A nanobody against a Leptospira STAS domain-containing protein

The surface this nanobody covered on its target, a STAS domain-containing protein from Leptospira, was made mostly of strands and loops, including the C-terminal tail of the chain shown. It offered a patch of leucine and valine side chains among polar groups and exposed backbone. All structures and binding outcomes described here were computed, and none was measured.

Target sequence: MNPIQRYERFEIKRNRQSTEVTPLISSFDEVTLDELKSVLALLFYQSNLHVKINLHEIKVLPLPAAMKLISFAFDLRLKNRTLVISGASVSLKKLIQFYRMDKVILVLS

Starting nanobody: QLQLVESGGGLVQAGGSMRLSCAASRNIRDYEVGWHRQAPGKQRELVAKIGILITSYADSVKGRFTISRDNTKNTVYLQMNSLKVEDTAVYYCAATDYDTDETYWGQGTQVTVSS

A model of the two together, with the target as the first chain:
Amino acid sequence: MNPIQRYERFEIKRNRQSTEVTPLISSFDEVTLDELKSVLALLFYQSNLHVKINLHEIKVLPLPAAMKLISFAFDLRLKNRTLVISGASVSLKKLIQFYRMDKVILVLS
Amino acid sequence: QLQLVESGGGLVQAGGSMRLSCAASRNIRDYEVGWHRQAPGKQRELVAKIGILITSYADSVKGRFTISRDNTKNTVYLQMNSLKVEDTAVYYCAATDYDTDETYWGQGTQVTVSS
């Protein structure tokens, strides 16, 4: 059984080939960024699966959050794992491209 | 719904080379594609995998095998050099959808390496 693990601002679900994290808020403030750091560490050490982050609730992705996701993607790559972004709006995809995140993170079509 | 067709297998002498192809029925940008092999009496093992951002190899084939993709042909290749008798196996192409986690398999192609 793969129970959903809960943080205040994130939902975590383990699937067959990936672990999925879904932010439950629309933007990243400082408290959310601190919680994100803890969530990413958990996902890195508790499995060897790919990590999917579902951004369907996210309207704004500030640079500190982008930098943290980029750093995490590099860490995963060293373990032959991929960070995958799903659920991003068209406008958010443009911002992700502006940050060059798509060079190290797989943004689903 | 994704269909994969392997080709390129056959008989080859030890020390020789062979190239396998895995043709996909549609665009595979959002898929991780792997070559697996199964020798008689042994479990199927991952040989190499390729995503849009990563490649990796089993230790037993590093330096001898190269996985690559041709985005214009929806095809993944496995170039096998310096072949050994222990490389004899049925080689399978598998693709895993990064969105759904579904895995699709080809039918396999036989590779036989004679001494």
């Amino acid at each position: 059984m793969n129970p959903i693990q809960r943080y205040e601002r994130f939902e975590i679900k383990r699937n067959r080939q990936s672990t999925e994290v879904t932010p439950l808020i629309s933007s990243f403030d400082e408290v959310t960024l601190d919680e994100l750091k803890s969530v990413l560490a958990l996902l890195f050490y508790q499995s060897n699966l790919h990590v999917k982050i579902n951004l369907h609730e996210i309207k704004v992705l500030p640079l500190p959050a982008a930098m943290k996701l980029i750093s995490f993607a590099f860490d995963l790559r060293l373990k032959n794992r991929t960070l995958v972004i799903s659920g991003a709006s068209v406008s958010l995809k443009k911002l992700i491209q502006f940050y060059r995140m798509d060079k190290v993170i797989l943004v689903l079509s | 719904q994704l269909q994969l067709v392997e080709s390129g297998g056959g008989l080859v002498q030890a020390g020789g080379s062979m190239r396998l192809s895995c043709a996909a029925s549609r665009n595979i940008r959002d898929y991780e594609v792997g070559w697996h092999r199964q020798a008689p009496g042994k479990q199927r093992e991952l040989v190499a995998k390729i995503g849009i951002l990563i490649t990796s190899y089993a230790d037993s084939v590093k330096g001898r095998f190269t996985i690559s993709r041709d985005n214009t042909k929806n095809t993944v290749y496995l170039q096998m050099n310096s072949l050994k008798v222990e490389d004899t196996a049925v080689y399978y192409c598998a693709a895993t959808d990064y969105d759904t986690d579904e895995t699709y398999w080809g039918q396999g192609t036989q590779v036989t390496v004679s001494s």

Residues are numbered sequentially along each chain, not by an antibody scheme. In the starting model, CDR1 met the target's tail from V107 to S109, CDR2 lay against N80 and V104 to L106, and CDR3 reached from Q17 across H50 and K52 to L108. Each variant was built on the current lead, initially this starting design.

The first variant carried R29I in CDR1, where the arginine had hydrogen-bonded to the target's V107 backbone and to S109. With isoleucine there, the binder was predicted to interact far more weakly than the current lead. No reliable pose emerged. Isoleucine lacks arginine's reach and hydrogen-bond donors, which probably cost the loop its hold on the tail.

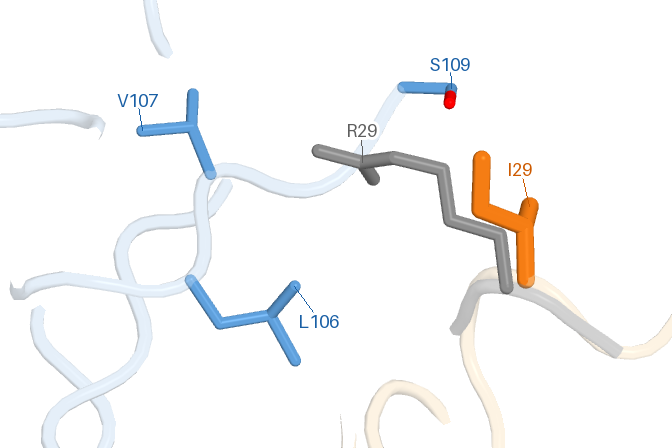
R29I is shown beside target L106, V107 and S109, with the old side chain gray, the new one orange and target residues blue. Throughout, dashed lines are the polar contacts of just the one model drawn; some don't hold up in repeat predictions, and the text doesn't count them.

Y98L+D99E altered CDR3. The tyrosine had rested against target H50, V84 and L106, the aspartate against L108, and each had hydrogen-bonded through its backbone to target K52. This variant's affinity was estimated to be lower than the current lead's. E99 kept the aspartate's contacts, while L98 kept K52 and L106 but lost H50 and V84. Leucine may have covered the patch less well than a ring, although the substitutions were not separated.

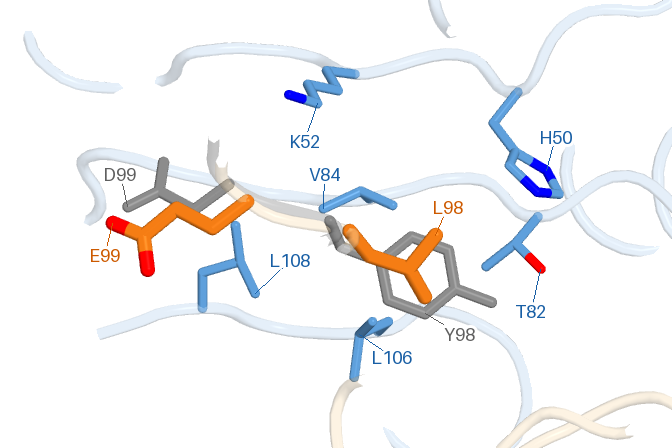
Y98L+D99E is shown with target H50, K52, V84, L106 and L108.

D30G removed a CDR1 side chain from a residue that had leaned on target L108 and hydrogen-bonded to S109, including its backbone. The model suggested that this left affinity far lower than before. The binder could not be placed with confidence, plausibly because glycine gave up the polar attachment to the tail and loosened the loop.

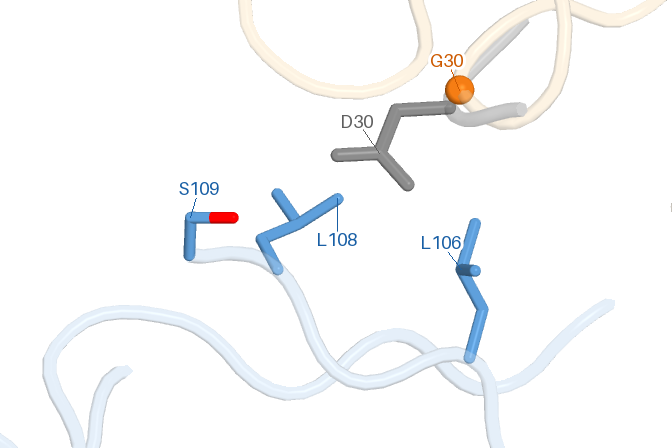
D30G is shown with target L106, L108 and S109.

D99P replaced the CDR3 aspartate that touched target L108 and bonded through its backbone to K52. Following this substitution, the target was expected to be bound far worse than by the current lead. There was no dependable pose to inspect, but proline has no amide hydrogen and restricts the main chain, and either property could have disrupted the bond to K52.

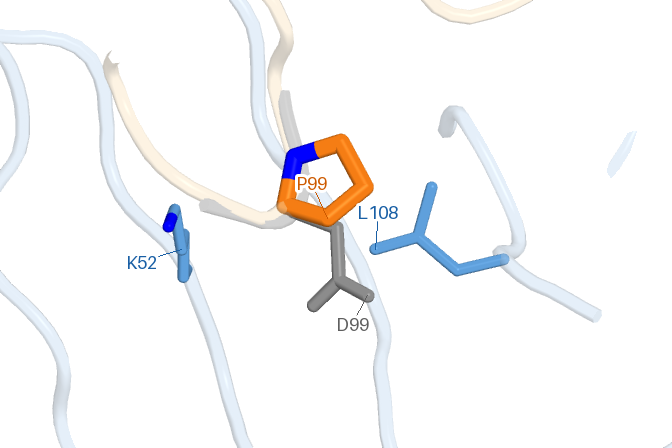
D99P is shown with target K52 and L108.

E102L changed a CDR3 glutamate that only grazed target R16. Against the current lead, the variant roughly tied on predicted affinity and was not kept. The leucine found no lasting partner, though binder E32 settled against target H50. Position 102 was apparently too peripheral for this exchange to matter.

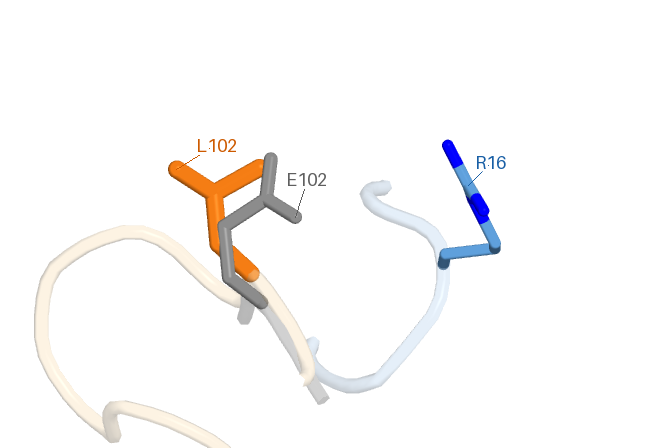
E102L is shown with target R16.

Y98F took the hydroxyl off the CDR3 ring that lay against target H50, V84 and L106. With phenylalanine, the modelled complex appeared more stable, and this variant became the current lead. F98 kept those contacts and the backbone bond to target K52 and added T82, while binder I54 gained contact with target R77 and T82. The ring probably fitted this largely nonpolar patch better without a polar tip to accommodate.

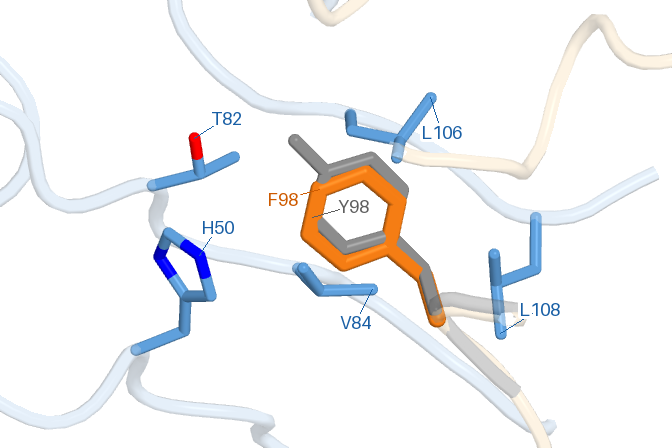
Y98F is shown with target H50, T82, V84 and L106.

I54N put an amide in CDR2, where isoleucine now touched target R77, N80 and T82. Carrying it, the binder formed a far weaker predicted interaction than the current lead. No convincing pose was found. Presumably the asparagine, in this background, did not make up for the isoleucine's packing.

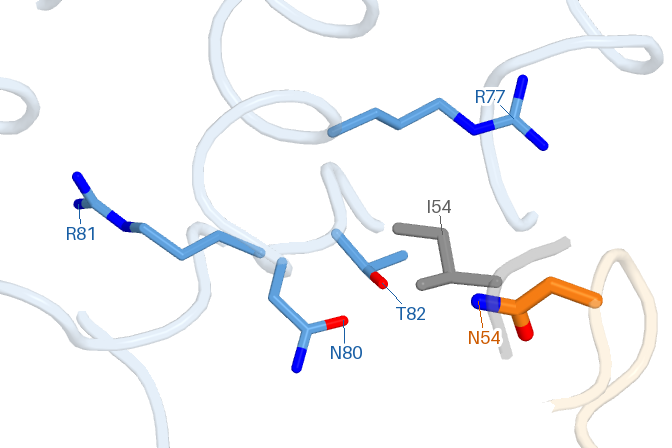
I54N is shown with target R77, N80, R81 and T82.

L53N+D101T changed CDR2 and CDR3 together. The leucine had covered target V104, I105 and L106, with a backbone bond to R77, and the aspartate had hydrogen-bonded to target Q17 and S18. Affinity was estimated to be far below the current lead's, and the binding geometry was uncertain. Lost hydrophobic contact, disturbed hydrogen bonds or both could have been responsible.

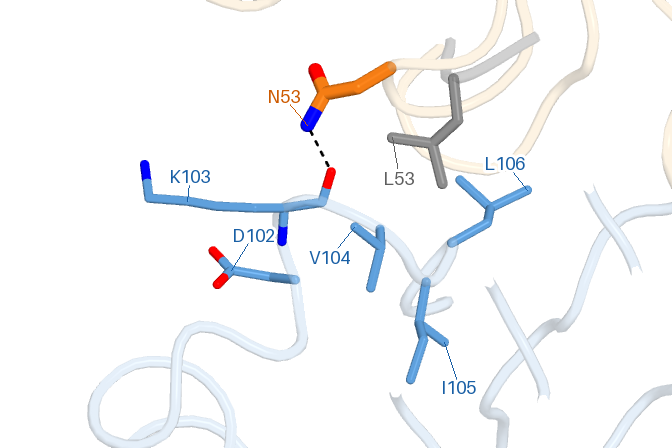
L53N is shown with target V104, I105 and L106.

D30T placed threonine where the CDR1 aspartate met target L108 and S109. The calculation left affinity far lower than before and gave no trustworthy pose. Taken with the glycine result, this suggested that the tail favored aspartate's particular shape or charge, for which a small, branched hydroxyl side chain was no substitute.

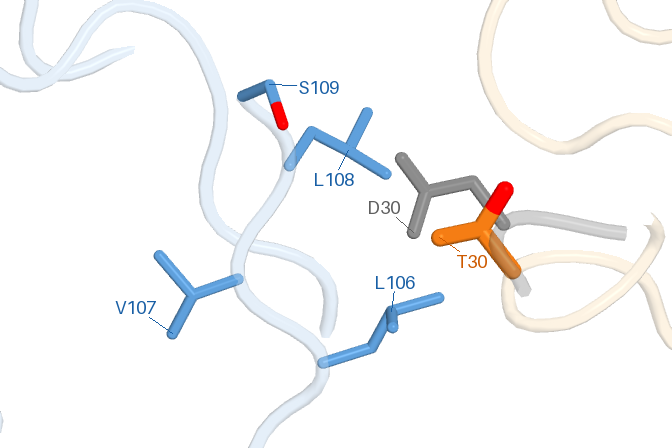
D30T is shown with target V107, L108 and S109.

G51D added a side chain at a CDR2 position that had made no persistent contact. Following this substitution, the target was predicted to be bound better, and the variant became the current lead, now carrying G51D+Y98F. D51 hydrogen-bonded to target T82 and lay against L106. It seemed to fill unused space while giving the threonine a polar partner.

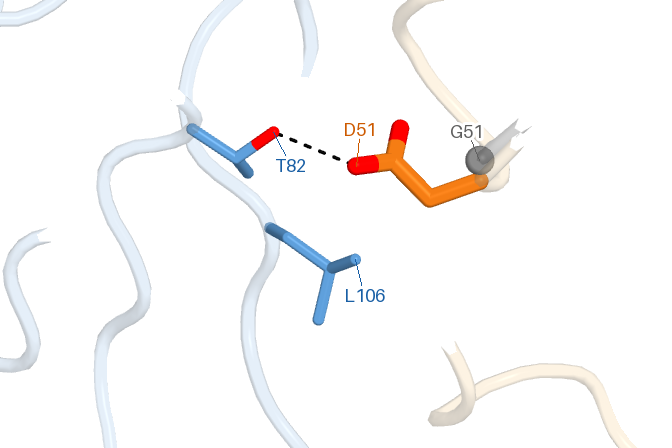
G51D is shown with target T82 and L106.

E32H replaced the CDR1 glutamate that touched and hydrogen-bonded to target H50. Against the current lead, the variant lost heavily on predicted affinity, and its pose remained unresolved. A carboxylate is a good acceptor for a histidine NH, and a shorter, stiffer imidazole probably could not reproduce that pairing.

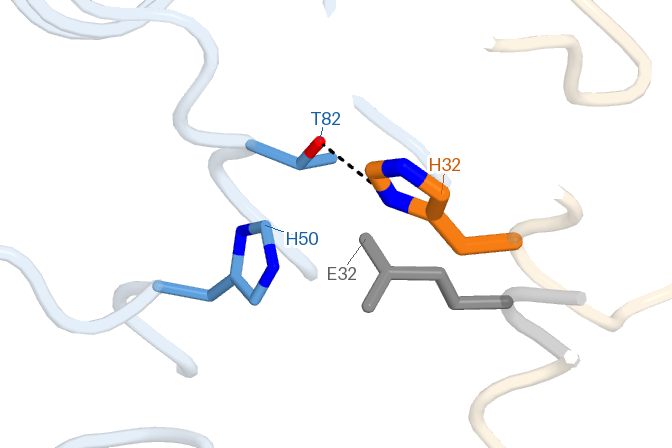
E32H is shown with target H50 and T82.

D30N+I52F changed the aspartate that held target L108 and S109, along with a CDR2 isoleucine resting on target L106. The modelled complex appeared far less stable than the current lead's. N30 still touched L108 but no longer bonded to S109, and F52 stayed on L106. Elsewhere, binder R29 lost target S109, binder D51 left L106, and binder D101 lost its bond to the Q17 backbone. A loosened tail would fit the other results at position 30, but the bulkier phenylalanine may have contributed.

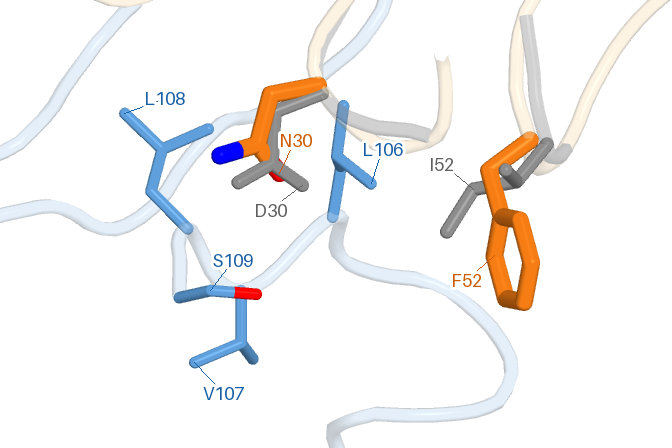
D30N+I52F is shown with target L106, L108 and S109.

L53F enlarged the CDR2 residue lying over target V104, I105 and L106. The model put affinity about where it had been, so leucine stayed. The ring kept those contacts and also packed against target R77 and K103, and CDR3 gained hydrogen bonds to target N15 and Q17. However, the backbone bond to R77 disappeared, as did some contacts made by binder R29, D51 and I54. Gains and losses may simply have cancelled.

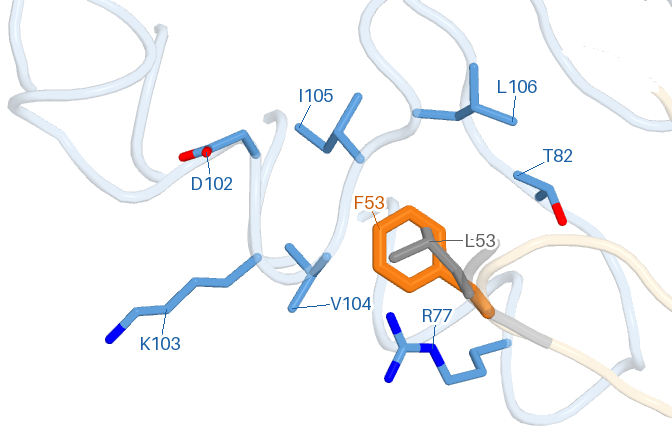
L53F is shown with target R77, K103, V104, I105 and L106.

D99K reversed the charge of the CDR3 residue beside target K52 and L108. The target was expected to be bound about as well as by the current lead, which was retained. Lysine made the same backbone bond and the same contact with L108. Since glutamate had also preserved these and proline had fared badly, the main chain probably mattered more here than charge.

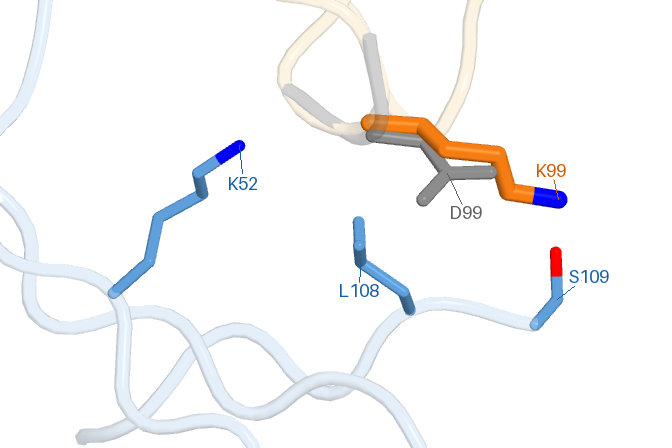
D99K is shown with target K52, L108 and S109.

D51H exchanged the CDR2 aspartate that bonded to target T82 and touched L106. Against the current lead, this variant lost by a wide margin on computed affinity. H51 kept L106 but not the T82 bond. Binder R29 lost its bonds to the tail and binder D30 slipped off target L108, despite new contacts from binder E32, L46 and I54. The larger ring may have nudged the nanobody out of register.

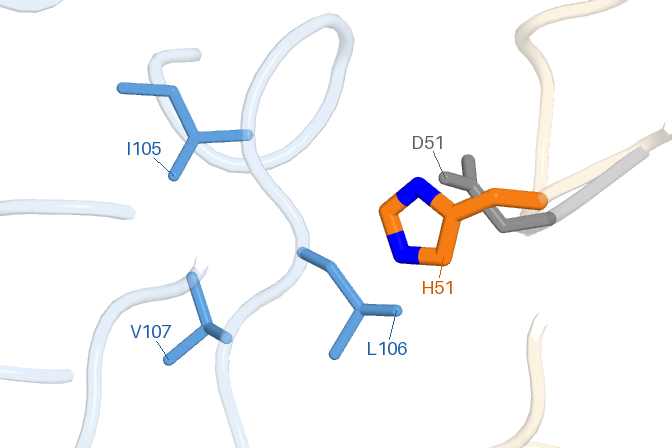
D51H is shown with target I105, L106 and V107, with the previous binder laid onto the variant's pose.

I54N+D101H replaced the CDR2 isoleucine on target R77, N80 and T82, and the CDR3 aspartate that engaged target N15, Q17 and S18 and formed a salt bridge with K52. Carrying both, the modelled complex appeared more stable, and the variant became the current lead. N54 hydrogen-bonded to target T82 and the R81 backbone. H101 hydrogen-bonded to target N15, Q17 and K52 and lay against N15 and K52. Binder D51 added packing against T82, and binder T96 and F98 made new contacts with Q17. I54N alone had fared very badly before G51D was present, so its effect apparently depended on D51, H101 or both. Neither new substitution could be credited separately.

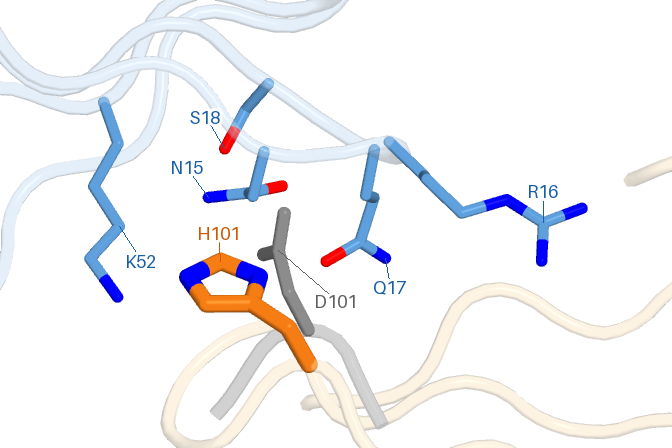
D101H is shown with target N15, Q17, S18 and K52.

F98W+D99K changed the CDR3 ring on target Q17, H50, V84 and L106, and its neighbor on L108, each backbone-bonded to target K52. With this pair, the binder's predicted interaction was far weaker than the current lead's. The pose shifted, and W98 retained only Q17 and K52. K99 stayed on L108 but bonded to the target's S109 backbone instead of K52. Binder E32 lost target H50 and binder D51 lost its bond to T82, while binder D30 and L53 picked up contacts. Because D99K had been neutral on an earlier lead, an oversized tryptophan was the likelier cause, though it was never tested alone.

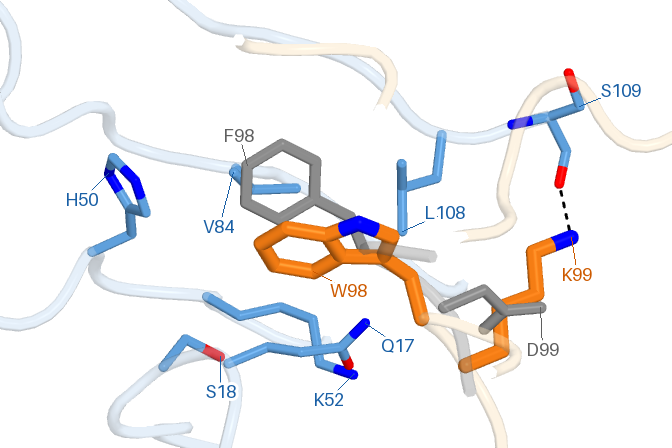
F98W+D99K is shown with target Q17, H50, K52, V84, L108 and S109.

The best design overall carried G51D+I54N+Y98F+D101H. It was predicted to bind far better than the starting nanobody, and its interface was modelled with confidence.

Final nanobody: QLQLVESGGGLVQAGGSMRLSCAASRNIRDYEVGWHRQAPGKQRELVAKIDILNTSYADSVKGRFTISRDNTKNTVYLQMNSLKVEDTAVYYCAATDFDTHETYWGQGTQVTVSS

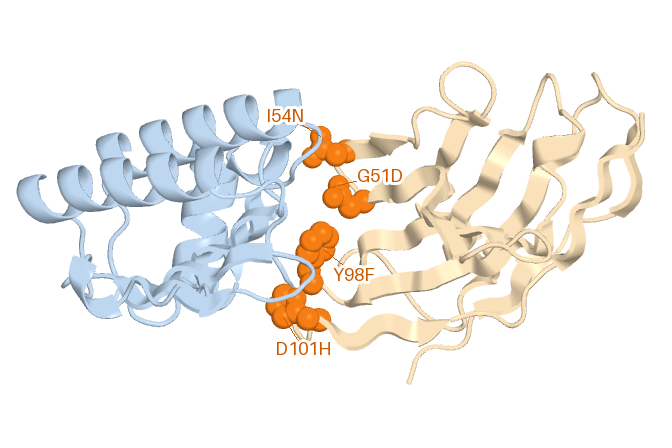
The whole final complex is shown with the target pale blue, the binder pale orange and the side chains from G51D+I54N+Y98F+D101H as orange spheres.

For this target, the predictions favored a closely fitted hydrophobic center surrounded by hydrogen bonds. The center called for phenylalanine at binder position 98, over target H50, V84 and L106, supported by binder I52 and by leucine or phenylalanine at 53. In CDR1, they favored R29 and D30 against the target's tail and E32 against its H50. In CDR2, a short acidic side chain at 51 suited target T82. With that in place, binder N54 and H101 were favored as a pair, bonding to the target's loops around T82 and Q17 respectively. Binder position 99 accepted either charge where its backbone still reached target K52. The predictions argued against removing the charged CDR1 contacts, proline at 99, histidine at 51 and asparagine at 54 without its accompanying substitutions. Leucine or tryptophan at 98, phenylalanine at 52, asparagine at 53 and threonine at 101 also looked unpromising, though each was seen only alongside another substitution.